Target: putative Se/S carrier protein-like domain-containing protein from Bacillota.

Target sequence: MKEKQFGVITFKSTHYAIKGDLIFKEHNINYRTIPTPREITRSCGLAIKFDLEDTDLVRDIIEKNQLTVEGIFKLIKDDQGYKAEKLN

Starting binder sequence: NNEEDAREITRVMLELAEKYKKVEFNPKATVKDVKRVLRDIKRTYRRLKRRYGRRPELRHEYENYRNAAEDAIRNLKELIERKKREAAQQ

In silico complex, binder last:
Amino acid sequence: MKEKQFGVITFKSTHYAIKGDLIFKEHNINYRTIPTPREITRSCGLAIKFDLEDTDLVRDIIEKNQLTVEGIFKLIKDDQGYKAEKLN
Amino acid sequence: NNEEDAREITRVMLELAEKYKKVEFNPKATVKDVKRVLRDIKRTYRRLKRRYGRRPELRHEYENYRNAAEDAIRNLKELIERKKREAAQQ
């Protein structure tokens, strides 16, 4: 939570969040299952955190594995806390 | 304190995810295995709801947990029924 910025994948359900964890575990990326950040609304309680430098790789993994996601966000910390921006 | 309680809720939610994974995505899990996990998740949910469910200062952490737990319970009930059907077809 101390990072300046990171990526977050959100899901419609616990099932898909946990499936996502299984998929990313088999790829060589830095990721972690986390509670869904406060700044993101209308999501289940579990999300996946990843390094923003890996965004294109993350998209490729999602597509190749047909992982159902709700959204992909960038969280950026400024003087007033984190803000979430949806990525394409 | 509130920070410690929030960490407890988060820890329990992440443990729920691990327990769910061990039965939902394990083809060898039996109906008995899934029922055991479902019972454990339900018991834990009742405890956390009682302890944290009415604390406004923990609302975000608790609602994340509640959403995950209710979804997991629903999905594990469906998993039990699916495994029963598979066993009956053999």

All structures and binding outcomes here are computed predictions, with no measurements behind them.

## Trial 1

Problem: Does changing the binder's H to D at position 60 and N to Q at position 64 leave binding unchanged?

Solution: No, predicted binding drops, and the start remains the running best. In binder helix 3, D60 gains a salt bridge with target R38 but loses the hydrogen bond to target T36's backbone. Binder Q64 preserves the old contacts, while A68 loses its backbone hydrogen bond to target T14. The new charge pair may not repay these losses.

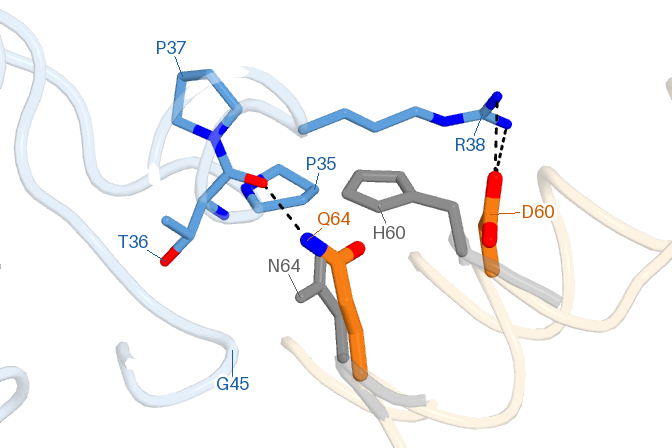
H to D at position 60 and N to Q at position 64, old side chains gray and new orange, with target T36, R38 and G45 in blue. Dashes in these pictures mark polar contacts in a single prediction; the text counts only contacts that most of the models share.

## Trial 2

Problem: Would M to L at position 13 count as affinity-maturing?

Solution: Yes, predicted affinity improves, making this the running best. This helix 1 residue still rests against target P35 and L46, though no longer G45, and binder D71 loses a hydrogen bond to target H15's backbone. Leucine, being less flexible, may fit this hydrophobic patch at lower cost.

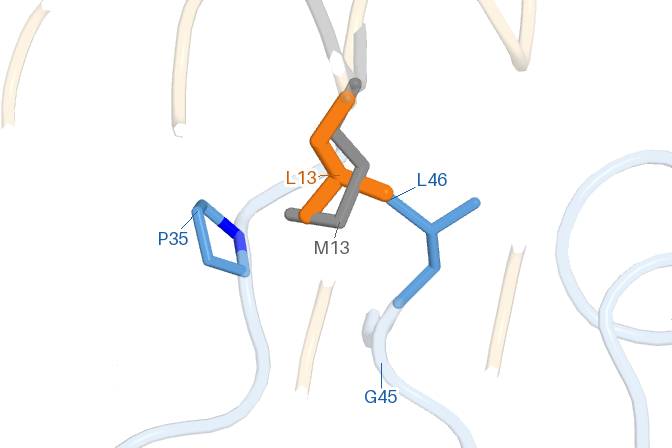
M to L at position 13, with target P35, G45 and L46.

## Trial 3

Problem: Do F to Q at position 25 and H to Y at position 60 weaken or strengthen association?

Solution: They are predicted to weaken it greatly. The helix 1 phenylalanine covers target H15, I18, K19 and L22; glutamine reaches only L22. That loss probably outweighs tyrosine's added hydrogen bonds to the target backbone at P37 and R38, though neither substitution is tested alone.

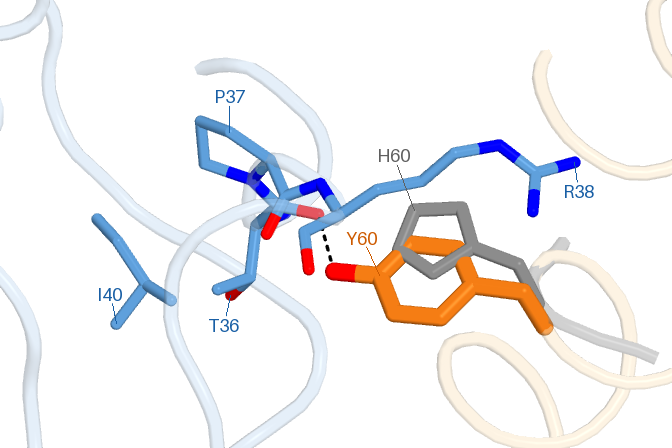
H to Y at position 60, with target T36, P37 and R38.

## Trial 4

Problem: T to Y at position 10: keep or toss, binding-wise?

Solution: Toss; modelled binding worsens sharply. Both side chains touch target P35 from helix 1, and binder D71 even regains its bond to target H15, so the contacts leave the drop unexplained. The ring may be too bulky here.

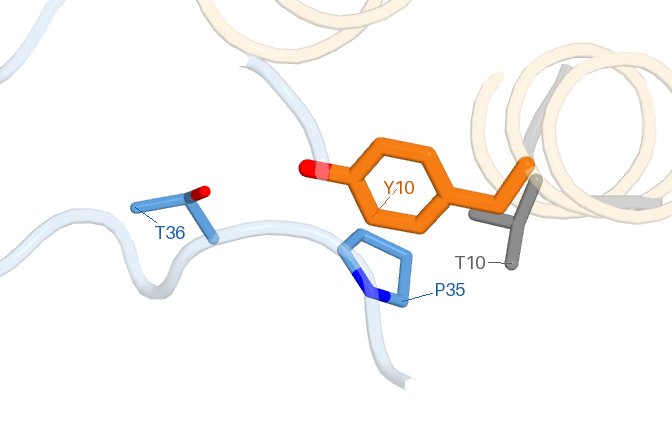
T to Y at position 10, with target P35 and T36.

## Trial 5

Problem: Would the binder bind better or worse after L to K at position 38 and N to Q at position 64?

Solution: Much worse, by prediction. Binder Q64 retains the contacts with target T36 and G45, and position 38 in helix 2 has no lasting target contact either way. The interface offers no explanation; lysine might disturb the binder's own packing.

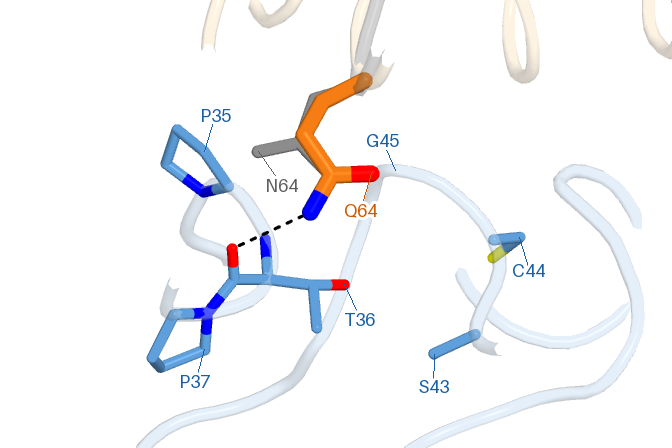
N to Q at position 64, with target T36 and G45.

## Trial 6

Problem: Are F to L at position 25 and N to E at position 64 likely to hurt the interaction?

Solution: Yes, the predicted harm is large. Leucine holds target I18 and L22 but misses H15 and K19. Glutamate, lacking asparagine's amide donor, loses the hydrogen bond to target T36's backbone. Binder Y20 also loses its bond to target H15. Either substitution could be responsible.

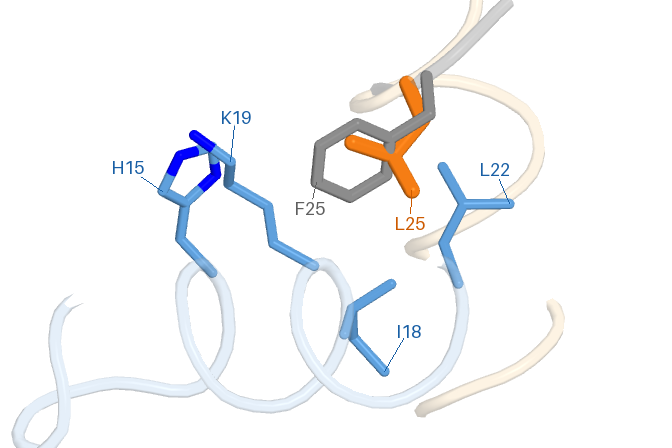
F to L at position 25, with target H15, I18, K19 and L22.

## Trial 7

Problem: Do Y to W at position 20 and N to Q at position 64 leave binding unchanged?

Solution: Yes, computed binding is about the same. In helix 1, tryptophan gives up the hydrogen bond to target H15 but spreads onto T14. Binder Q64 keeps the bond to target T36, while binder H60 loses its own. Gains and losses may cancel.

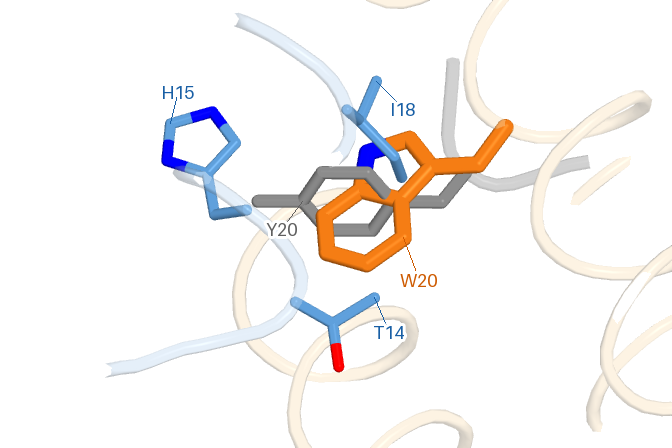
Y to W at position 20, with target T14, H15 and I18.

## Trial 8

Problem: Would L to I at position 14 with H to R at position 60 mature affinity?

Solution: No, predicted affinity erodes severely. Position 14 in helix 1 only grazes the target either way. Arginine bonds to the target backbone at P37 and I40 instead of T36, and stops nestling against P37. Its length may suit this loop poorly, though isoleucine could contribute.

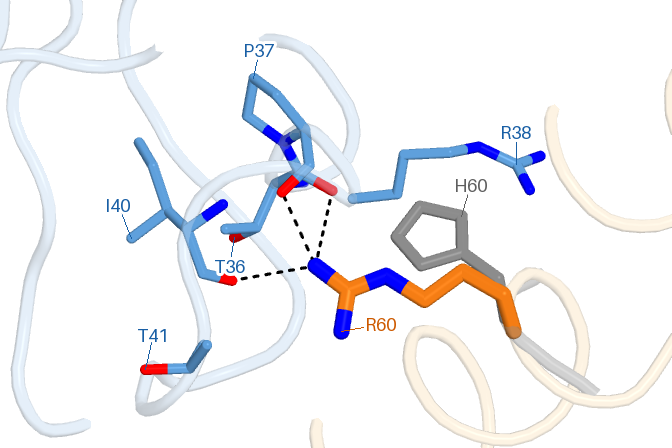
H to R at position 60, with target T36, P37, R38 and I40.

## Trial 9

Problem: Do L to F at position 13 and A to R at position 72 weaken or strengthen association?

Solution: They greatly weaken predicted association. The binder cannot be placed reliably, so its new contacts are unknown. Both side chains grow, possibly causing crowding where leucine meets target P35 and L46 or where the helix 3 alanine skims target T14.

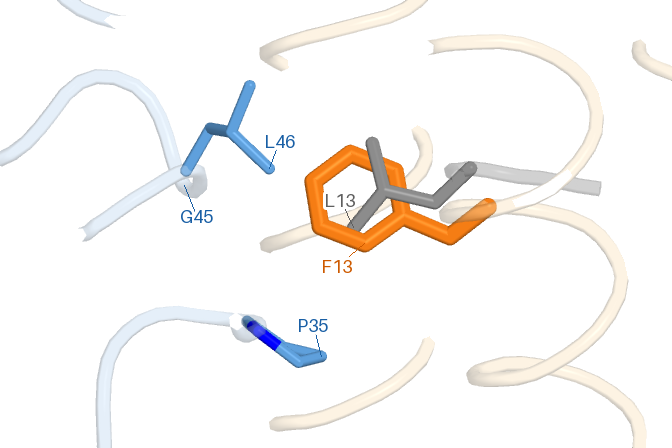
L to F at position 13, with target P35, G45 and L46.

## Trial 10

Problem: L to Q at position 13 with Y to W at position 20: keep or toss?

Solution: Toss; expected binding is far worse. Glutamine hydrogen-bonds to target G45's backbone but leaves P35, and tryptophan again trades the bond to target H15 for contact with T14. Since tryptophan is tolerated in trial 7's pairing, a polar group on the hydrophobic patch seems the likelier cause.

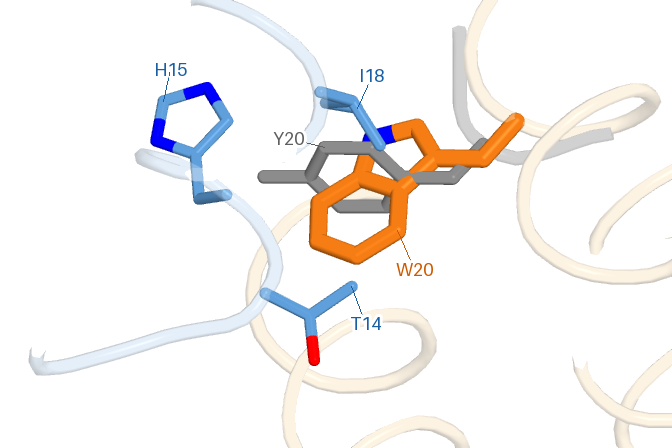
Y to W at position 20, with target T14, H15 and I18.

## Trial 11

Problem: Would the binder bind better or worse after T to N at position 10?

Solution: Neither; predicted binding is similar. Asparagine lies against target P35 as threonine does, and binder L14 settles onto target I34 and P35. Alongside the tyrosine result, this suggests position 10 suits compact side chains.

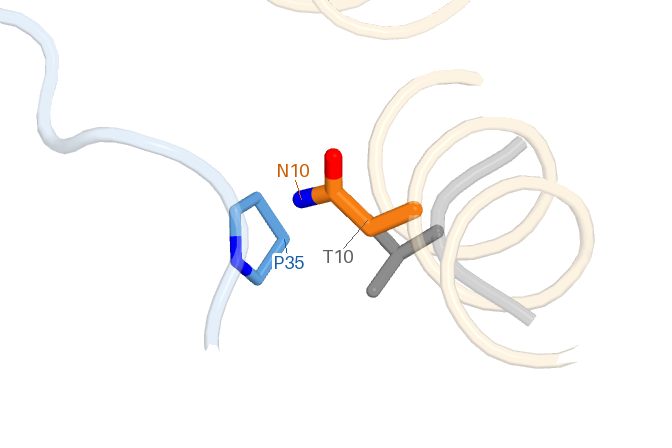
T to N at position 10, with target P35.

## Trial 12

Problem: Could you tell me whether K to R at position 32 is likely to hurt the interaction?

Solution: No, it is expected to stay about the same. This helix 2 substitution preserves the positive charge, and neither side chain consistently reaches the target.

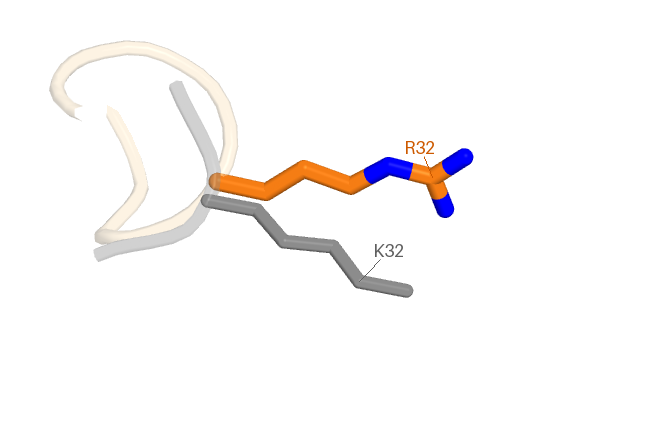
K to R at position 32, with no target residue close enough to draw.

## Trial 13

Problem: Does E to D at position 24 leave binding unchanged?

Solution: Yes, modelled binding is roughly unchanged. Where the helix 1 glutamate leans on target H15, the shorter aspartate hydrogen-bonds to it. Binder Y20 loses its bond to that histidine, so one bond may simply replace another.

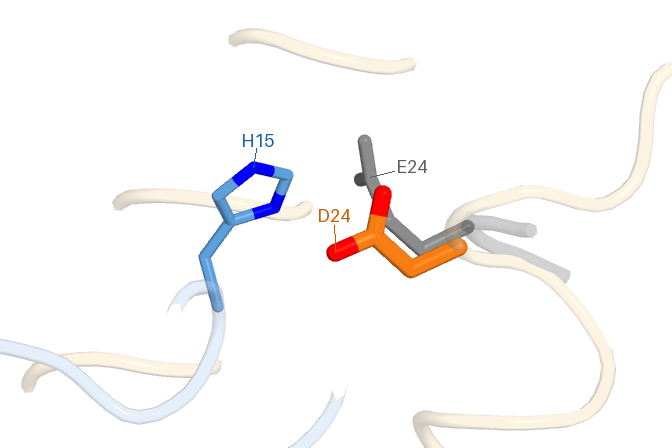
E to D at position 24, with target H15.

## Trial 14

Problem: Would A to G at position 17 with E to A at position 24 count as affinity-maturing?

Solution: Yes, predicted affinity rises, and both join L13 in the running best. These helix 1 residues shrink: glycine only brushes target I18, which alanine pressed against, and position 24 lets go of target H15. Lost contacts do not explain the gain. A closer fit or reduced negative charge might help, but neither substitution can be credited alone.

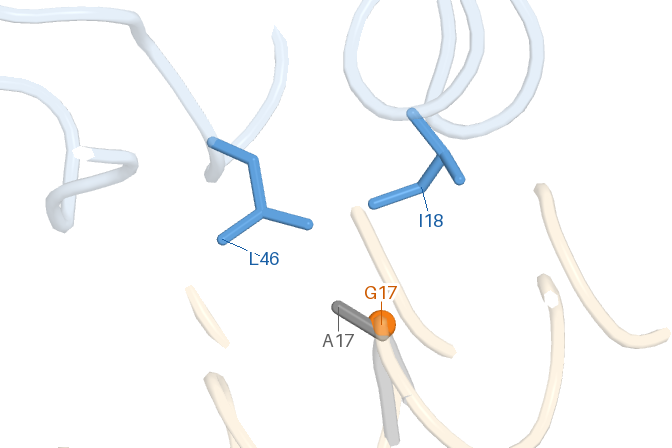
A to G at position 17, with target I18 and L46.

## Trial 15

Problem: Does N to S at position 1 weaken or strengthen association?

Solution: Neither, by prediction. Both small polar residues sit in the loop at the binder's tip, without persistent target contact.

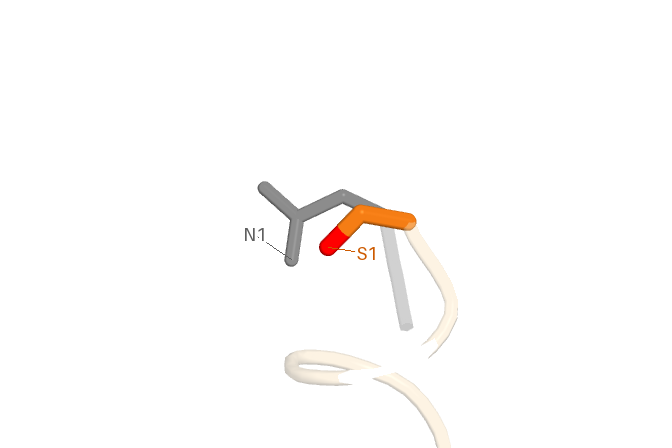
N to S at position 1, with no target residue close enough to draw.

## Trial 16

Problem: F to T at position 25: keep or toss?

Solution: Toss; predicted binding worsens. Threonine retains target L22 but loses H15, I18 and K19. This lone substitution suggests that the broad aromatic ring is needed to cover the target helix.

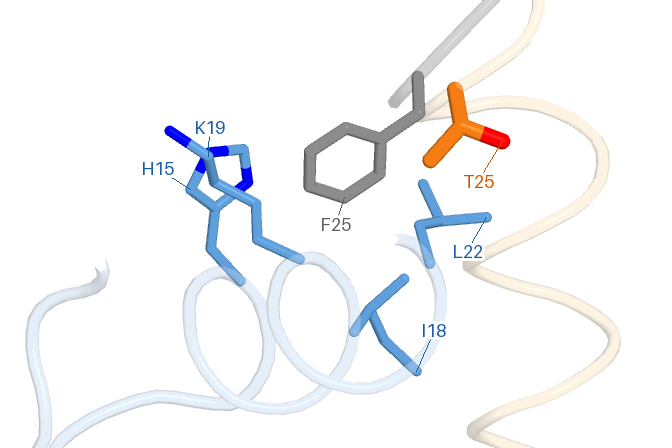
F to T at position 25, with target H15, I18, K19 and L22.

## Trial 17

Problem: Would the binder bind better or worse after N to S at position 67?

Solution: Neither; computed binding is similar, so the running best stands. In helix 3, a glancing contact with target S43 gives way to a hydrogen bond to target G45's backbone, which may merely replace a bond to water.

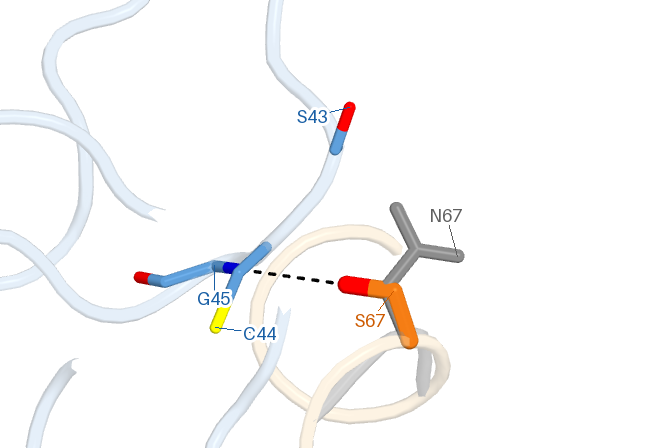
N to S at position 67, with target S43, C44 and G45.

## The overall best

The best design carries M to L at position 13, A to G at position 17 and E to A at position 24, and is predicted to bind far better than the start.

Final binder sequence: NNEEDAREITRVLLELGEKYKKVAFNPKATVKDVKRVLRDIKRTYRRLKRRYGRRPELRHEYENYRNAAEDAIRNLKELIERKKREAAQQ

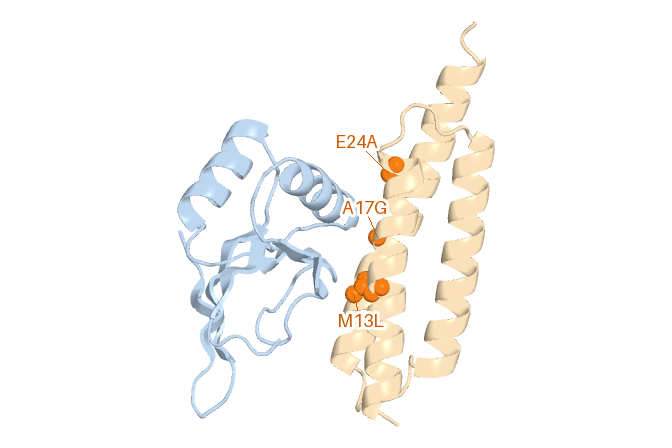
The final complex, target pale blue and binder pale orange, with side chains that differ from the start as orange spheres.

## What this target wants

On binder helix 1, the predictions favor leucine at 13 against target P35 and L46, a compact residue at 10, and G17 paired with A24. They favor aromatic rings at 20 and 25, particularly F25, over target H15 and I18, where neighboring binder K21 forms a salt bridge with target D21.

On binder helix 3, they favor retaining H60 and an amide at 64, both bonding to target T36's backbone, although these positions change only in paired substitutions. Binder E61 pairs with target R38, and binder A68 and D71 hydrogen-bond to target T14, with no alternatives tested.

The predictions argue against a bulky ring at binder position 10 and against shrinking F25. Less certainly, they disfavor polar or aromatic residues at 13, replacing H60, an acid at 64, and positive charges at 38 or 72. Extra hydrogen bonds alone do not reliably improve predicted binding.